# Interface changes in a minibinder against ferrous iron transport protein A

The target is bacterial ferrous iron transport protein A.

Target sequence: MYSLLANLRPGARGHVAAVDWDRMSLPEGRRLRELGLIEGANVELLHRGSLFLKDPLAVRVGRTTIIIRLAHAAAISIAEGAAA

Starting binder sequence: SLKVTKEVARKILKVFLKFAGAEGASPEAKEKGADFILAVLKDAENPYEVRDSLANLLPEDKREGFIKKFSELIEALENQ

This is the structural model for those sequences.
């Protein structure tokens, strides 16, 4: 069972199971790949916020902290890994 | 090294809002934005991770200018 990154609670951890790249423009998808947000990446949701209608999420990807828009986080499926 | 404070987060927010075209945001919205930026700065290994990620929230044509102004701000703060 997978959760969307957009729906994780702060502190939830897992790994990226799938990314629906077609929900992003090519430059946006390229940028997220460059930040490491690809299948298999280890992620932790850190914060939710409000940044002038952007609804940003702060996510740790590996050892790097990134900010992603909620709309893009809705395209990313997470296998929460805490149970294993 | 940068001292991560709410004052620094507010300065970063001000630069972001300029390039987002949102300088007219309410005081309440600005405080929430500063709280978010402060939290992210505290979790990041360095402020340039935050810079690059904030730039991704801006329209493509605003990103280079934001990156330049953010970097100038951080360099100025680190020299104090």
């Amino acid at each position: 069972m997978y959760s969307l990154l957009a729906n994780l609670r702060p502190g939830a951890r897992g790994h990226v199971a799938a990314v629906d790249w077609d929900r992003m423009s090519l430059p946006e998808g390229r940028r997220l790949r460059e930040l490491g947000l690809i299948e298999g990446a280890n992620v932790e949701l850190l914060h939710r916020g409000s940044l002038f209608l952007k609804d940003p999420l702060a996510v740790r990807v590996g050892r790097t902290t990134i900010i992603i828009r909620l709309a893009h986080a809705a395209a990313i499926s997470i296998a929460e890994g805490a149970a294993a | 090294s940068l001292k991560v404070t709410k004052e620094v987060a507010r300065k970063i927010l001000k630069v972001f809002l300029k390039f987002a075209g949102a300088e007219g945001a309410s005081p309440e919205a600005k405080e929430k934005g500063a709280d978010f930026i402060l939290a992210v700065l505290k979790d990041a290994e360095n402020p340039y991770e935050v810079r690059d990620s904030l730039a991704n929230l801006l329209p493509e044509d605003k990103r280079e200018g934001f990156i330049k102004k953010f970097s100038e701000l951080i360099e100025a703060l680190e020299n104090q």

All structures and binding outcomes described here are computed predictions, with no experimental measurements behind them.

## The central aromatic contact and the region around target R31

The first candidate carries R63L, replacing a binder arginine in helix 4 that lies close to the like-charged target R31. The change is predicted to weaken binding, and the starting design remains the baseline. The leucine makes no lasting contact with the target. Removing a repulsion would ordinarily help, so the contacts do not explain the loss.

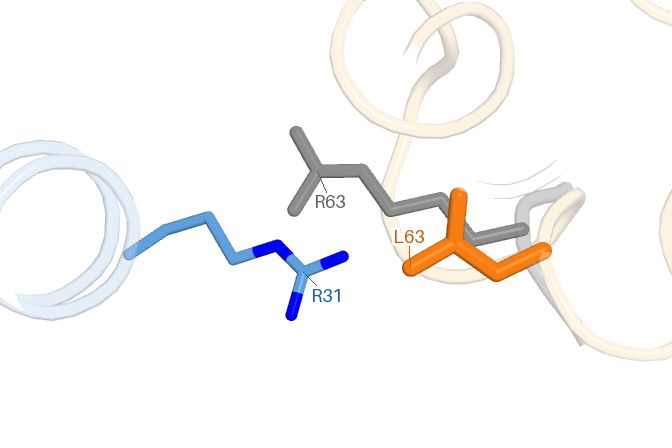
R63L beside target R31, with the old side chain in gray, the new one in orange and the target in blue. These views use one predicted model apiece and draw its polar contacts as dashes; the text follows the consensus of the predictions, so the two can differ.

The next candidate combines F36Y, L54I and L57V. Binder F36, in helix 2, rests against target H47, R48, G49, P56, A58 and I67. Both leucines, in helix 3, touch target I67, and the backbone of binder L57 hydrogen-bonds to target K54. The modelled interaction gets much weaker, and no reliable bound arrangement emerges. The added hydroxyl or the two β-branched side chains may disturb the fit around I67, but their effects cannot be separated.

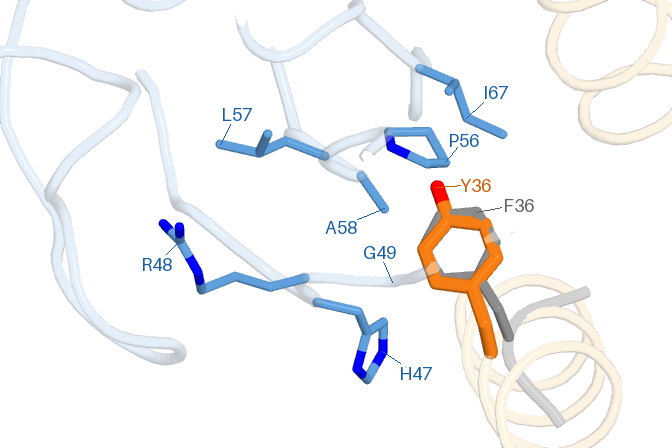
F36Y among target H47, R48, G49, P56, A58 and I67.

F36Q alone exchanges the same ring, with its contacts from target H47 to I67, for a flexible amide. This candidate is a far poorer predicted binder and cannot be placed on the target with confidence. Glutamine probably lacks the broad nonpolar face needed to cover this patch, and burying its amide would cost hydrogen bonds to water.

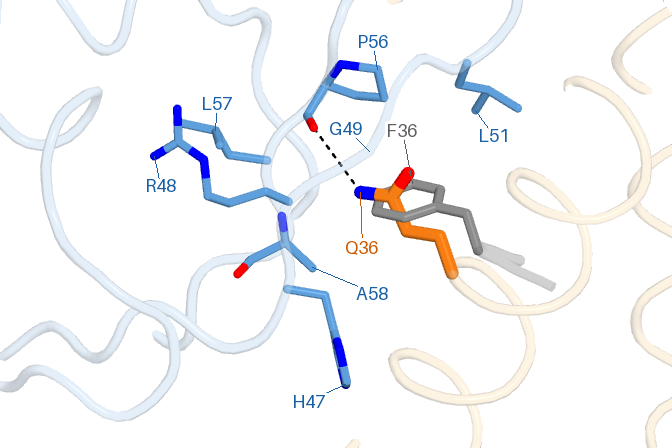
F36Q with target H47, G49, L51, P56 and A58.

In helix 3, N56H replaces an asparagine that lies against target R31. The change is predicted to strengthen binding, and this candidate becomes the baseline. The histidine keeps the contact, binder S53 gains a hydrogen bond to R31, and binder R63 no longer sits near that like charge. The flat imidazole may hold the target arginine in a more favorable position.

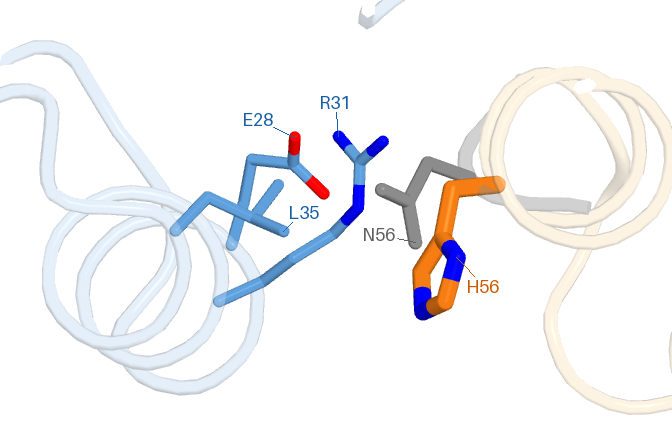
N56H near target E28, R31 and L35.

## Helices 2 and 3 along the target strands

L13Y, F36Y and A44V are introduced together. Binder L13 in helix 1 grazes target L51, the loop residue A44 grazes target T65, and F36 occupies its usual patch, which now includes L51. The modelled interaction gets weaker.

Y13 leans on target L51 and hydrogen-bonds to the backbone of F52, Y36 bonds to the backbone of target P56 and A58, and V44 meets T65. However, Y36 no longer reaches target I67, and binder D43, E49 and S53 each lose some packing. The new hydrogen bonds may come at the price of a poorer overall fit, though no single change can be blamed.

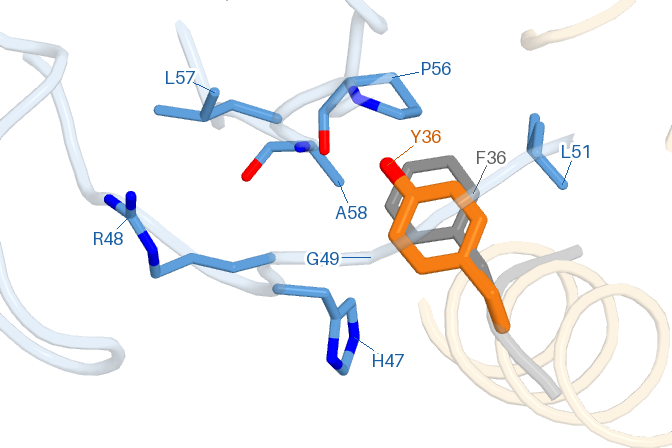
F36Y with target H47, L51, P56 and A58.

Another candidate carries K32R, E49L and L58M. Binder K32 and L58 only brush target S50 and R69, respectively, whereas E49 in helix 3 lies against target T64 and hydrogen-bonds to the backbone of T65. Predicted binding is about the same, and the baseline is kept. R32 still brushes S50, M58 has no stable partner, and L49 loses the hydrogen bond and most of the T64 contact. That bond appears dispensable, unless closer packing of binder L17 against target F52 compensates.

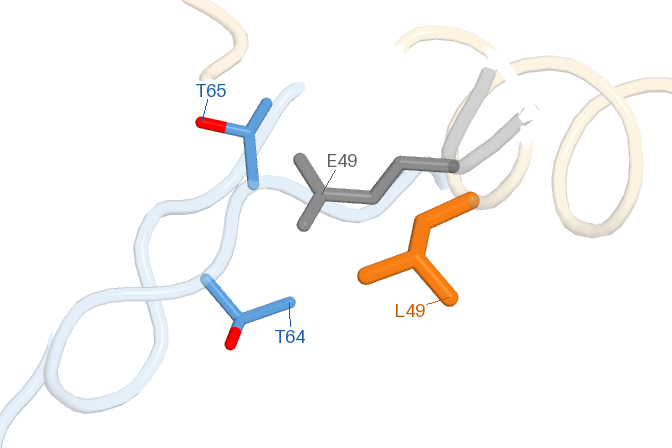
E49L beside target T64 and T65.

A25L, F36M and A39K alter a loop alanine touching target F52, the central phenylalanine, and a helix 2 alanine touching target H47. Together they are predicted to diminish binding sharply. L25 and K39 keep those partners, but M36 loses target H47, R48, L51 and I67, and hydrogen bonds from helix 3 to target R31 and R69 disappear. Poorer coverage by the slender methionine is a plausible cause, although it is not tested alone.

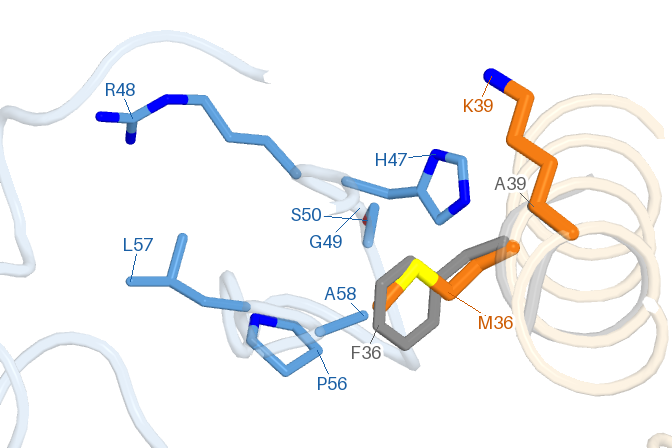
F36M and A39K with target H47, G49, P56 and A58.

F36L, on its own, puts a branched aliphatic side chain where the ring spans the patch between target H47 and I67. The result is a much poorer predicted binder. Leucine retains much of the patch and touches target L57, but loses R48 and I67. Binder D43 also loses its hold on target H47, and S53 its bond to target R31. Hydrophobicity alone seems insufficient, and the shape of the ring probably helps seat the neighboring polar contacts.

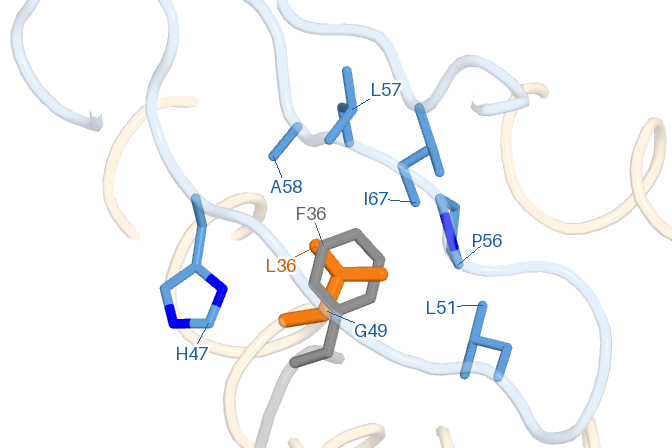
F36L among target H47, G49, L51, P56, L57, A58 and I67.

## Helix 4, the loops and the end of helix 3

K69E reverses a charge in helix 4, at a binder position with no persistent target contact. The modelled interaction is essentially unchanged, and the change is not carried forward. The glutamate also finds no partner, which probably explains why its charge matters little.

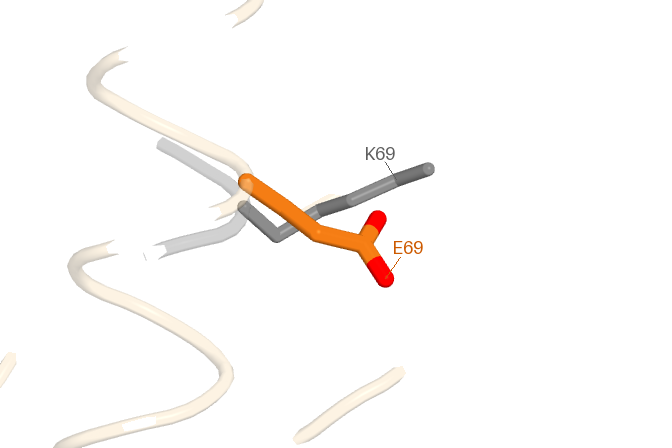
K69E, with no target residue near enough to be drawn.

G24D and P59E, at binder loop positions that do not engage the target, accompany H56N, which returns the histidine against target R31 to asparagine. This combination is predicted to weaken binding. Neither acid finds a partner, and N56 only skims target R31, L35 and R69. Binder S53 loses its hydrogen bond to R31, while binder R63 again approaches that arginine. This mirrors the effects of N56H, suggesting that the missing histidine accounts for at least part of the loss.

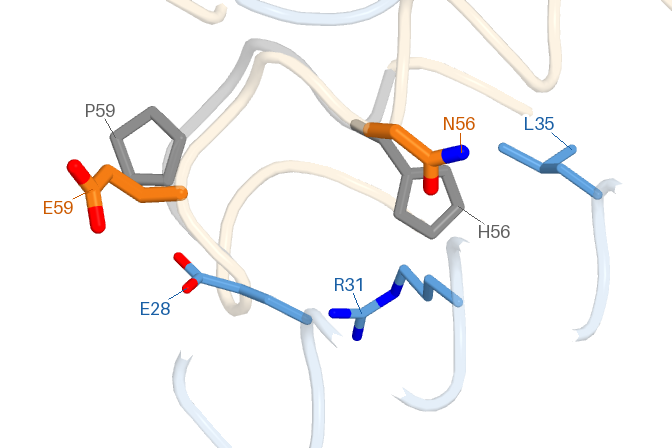
H56N and P59E, shown with target E28, R31 and L35.

The following candidate contains A44S, L57Y and L58M. Binder L57 touches target I67 and uses its backbone to hydrogen-bond to target K54 and R69, while A44 and L58 make glancing contacts with T65 and R69. It is a poorer predicted binder than the baseline.

S44 remains marginal and M58 makes no regular contact. Y57 spreads across target K54, P56, I67 and R69 and bonds to the backbone of I68, but the backbone bond to R69 is lost, as is the packing of binder S53 against target I66. The larger ring may displace helix 3, although the other changes could contribute.

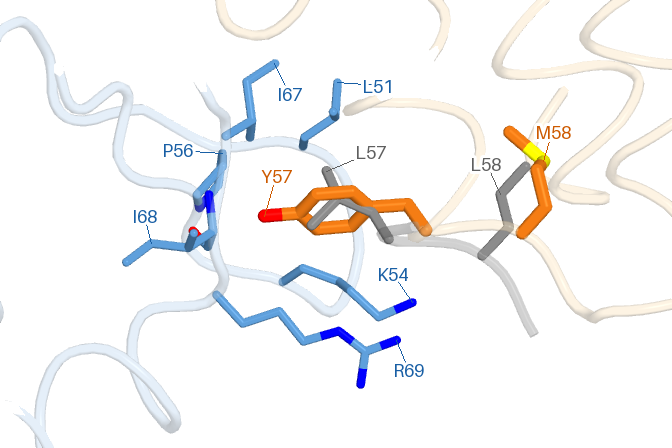
L57Y and L58M near target K54, P56, I67, I68 and R69.

## The surface around target H47

A22V, F36H and I37K change a loop alanine against target F52, the ring between target H47 and I67, and a helix 2 isoleucine that lightly touches target L51. The modelled interaction gets far weaker, leaving no dependable arrangement from which to read contacts. Histidine is aromatic but smaller and more polar than phenylalanine, and the lysine adds a charge near nonpolar surface. Either could be responsible, and a role for the valine is not excluded.

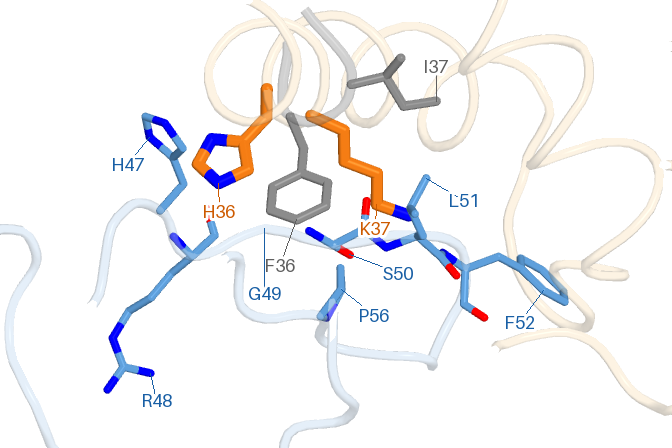
F36H and I37K superimposed on the baseline pose, with target H47, G49, L51, F52 and P56.

A39S adds a hydroxyl to the binder alanine that faces target H47. Predicted binding stays level, so the baseline keeps alanine. Serine makes the same contact, suggesting that either small side chain fits here.

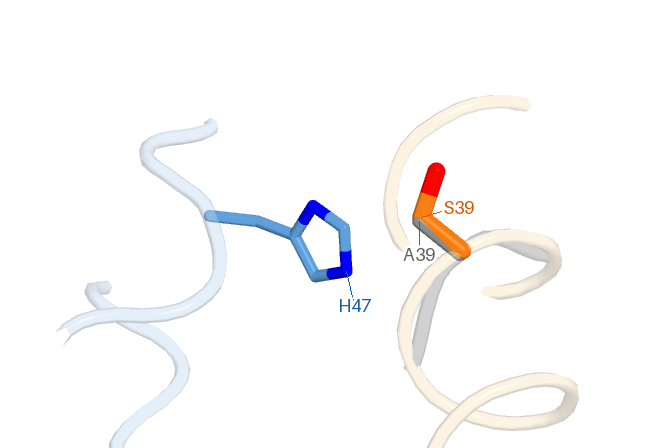
A39S beside target H47.

A39R is then combined with D43E and L54D. Binder A39 and D43 both touch target H47, with D43 also hydrogen-bonding to it and contacting L46, while binder L54 rests on target I67. These changes are predicted to diminish binding greatly, and the complex has no well-defined geometry. A carboxylate against nonpolar I67 is a likely liability, but the two longer side chains could also crowd H47.

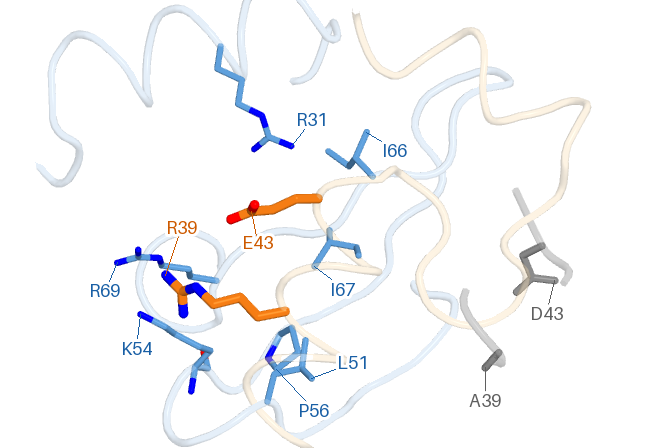
D43E and A39R superimposed on the baseline pose, with target R31, L51, K54, P56, I66, I67 and R69.

## Helix 1 and the target F52 loop

L17A shortens a helix 1 leucine that only grazes target F52 in the baseline. It comes with I67K and E75K, at binder helix 4 positions outside the interface. The set is predicted to boost binding, and all three changes enter the baseline.

A17 now sits against F52, and binder L13, F16 and K30 also close around that ring. The smaller side chain plausibly makes room for F52 to settle between helices 1 and 2. Neither new lysine engages the target, but indirect effects through charge or folding cannot be ruled out.

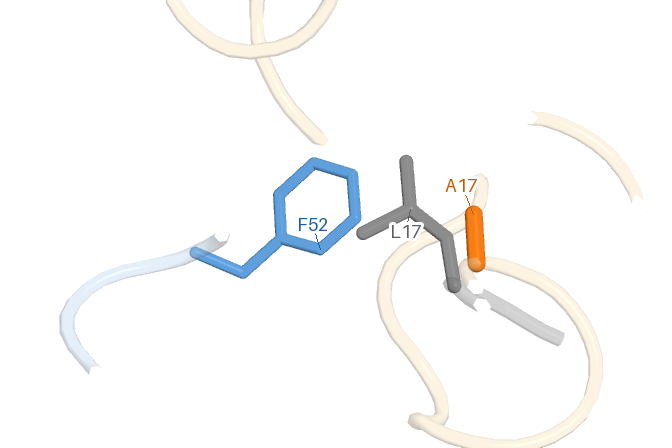
L17A beside target F52.

A17L, A22E and H56S replace two binder alanines that touch target F52 and the histidine that now both contacts and hydrogen-bonds to target R31. The modelled interaction gets weaker. L17 has no lasting target contact, and binder F16 and K30 lose F52, although E22 still touches it. S56 preserves both interactions with R31, and binder E45 gains a salt bridge to target R63. Because the losses cluster at F52, the restored leucine may be obstructing its pocket, though the other changes may share the blame.

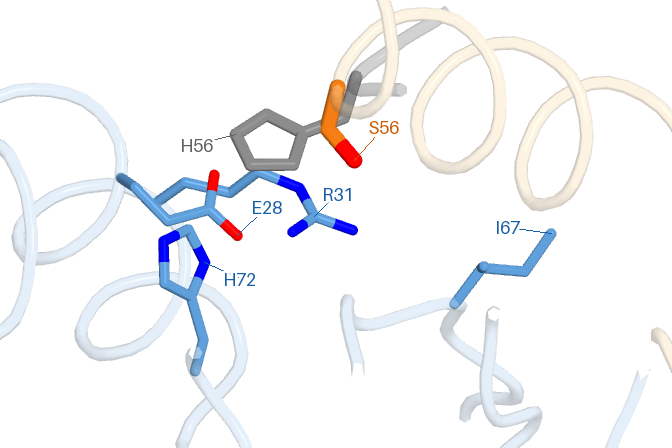
H56S with target E28, R31, I67 and H72.

G24D is next made alone, at a binder loop glycine with no regular target partner. Predicted binding is much the same, and the baseline stands. The aspartate also stays out of the interface, suggesting that it contributed little to the earlier loss alongside H56N and P59E.

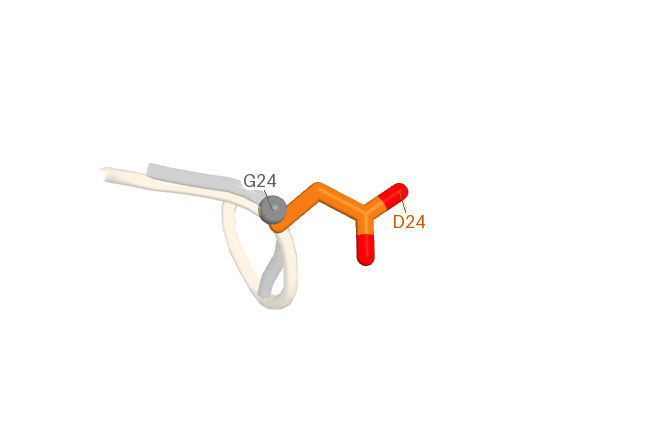
G24D, with no target residue within drawing range.

V8T replaces a helix 1 valine that makes no sustained contact with the target. The candidate is a comparable predicted binder and is not adopted. Threonine has a similar shape and likewise leaves the target alone, which may explain the tolerance.

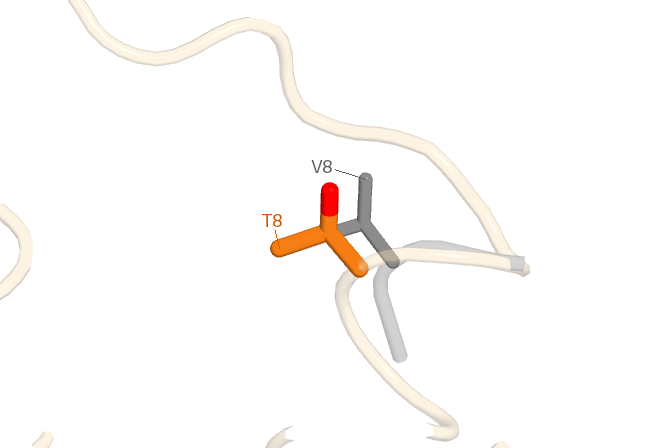
V8T, with no target residue close enough to appear.

## The interface as a whole

The best design carries L17A, N56H, I67K and E75K. It is a far better predicted binder than the starting design, and its interface is modelled with confidence.

Final binder sequence: SLKVTKEVARKILKVFAKFAGAEGASPEAKEKGADFILAVLKDAENPYEVRDSLAHLLPEDKREGFKKKFSELIKALENQ

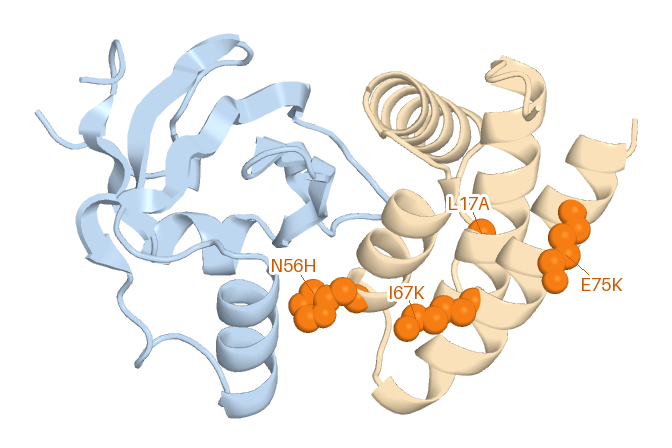
The final complex, with the target in pale blue, the binder in pale orange and side chains that differ from the start as orange spheres.

The predictions favor, above all, phenylalanine at binder position 36, covering target H47 to G49, P56 to A58, and I67. Glutamine and leucine each sharply weaken predicted binding alone, and every combination containing tyrosine, methionine or histidine there also fares worse. Nearby, the favored design meets target H47 with D43 and a small residue at 39, and surrounds target I67 with nonpolar binder V40, L54 and L57.

On the flanks, the models prefer histidine at binder position 56, which joins S53 in holding target R31. They also favor an open nonpolar pocket for target F52, lined by binder L13, F16, A17, A22, A25 and the side chain of K30, although the case for alanine at 17 rests on combined changes. The substitutions at binder positions 8, 24 and 69 make little difference. The predictions argue against replacing F36 and, more tentatively, against charge at binder position 54, added bulk at 17 or 57, and new hydrogen bonds gained at the expense of existing packing.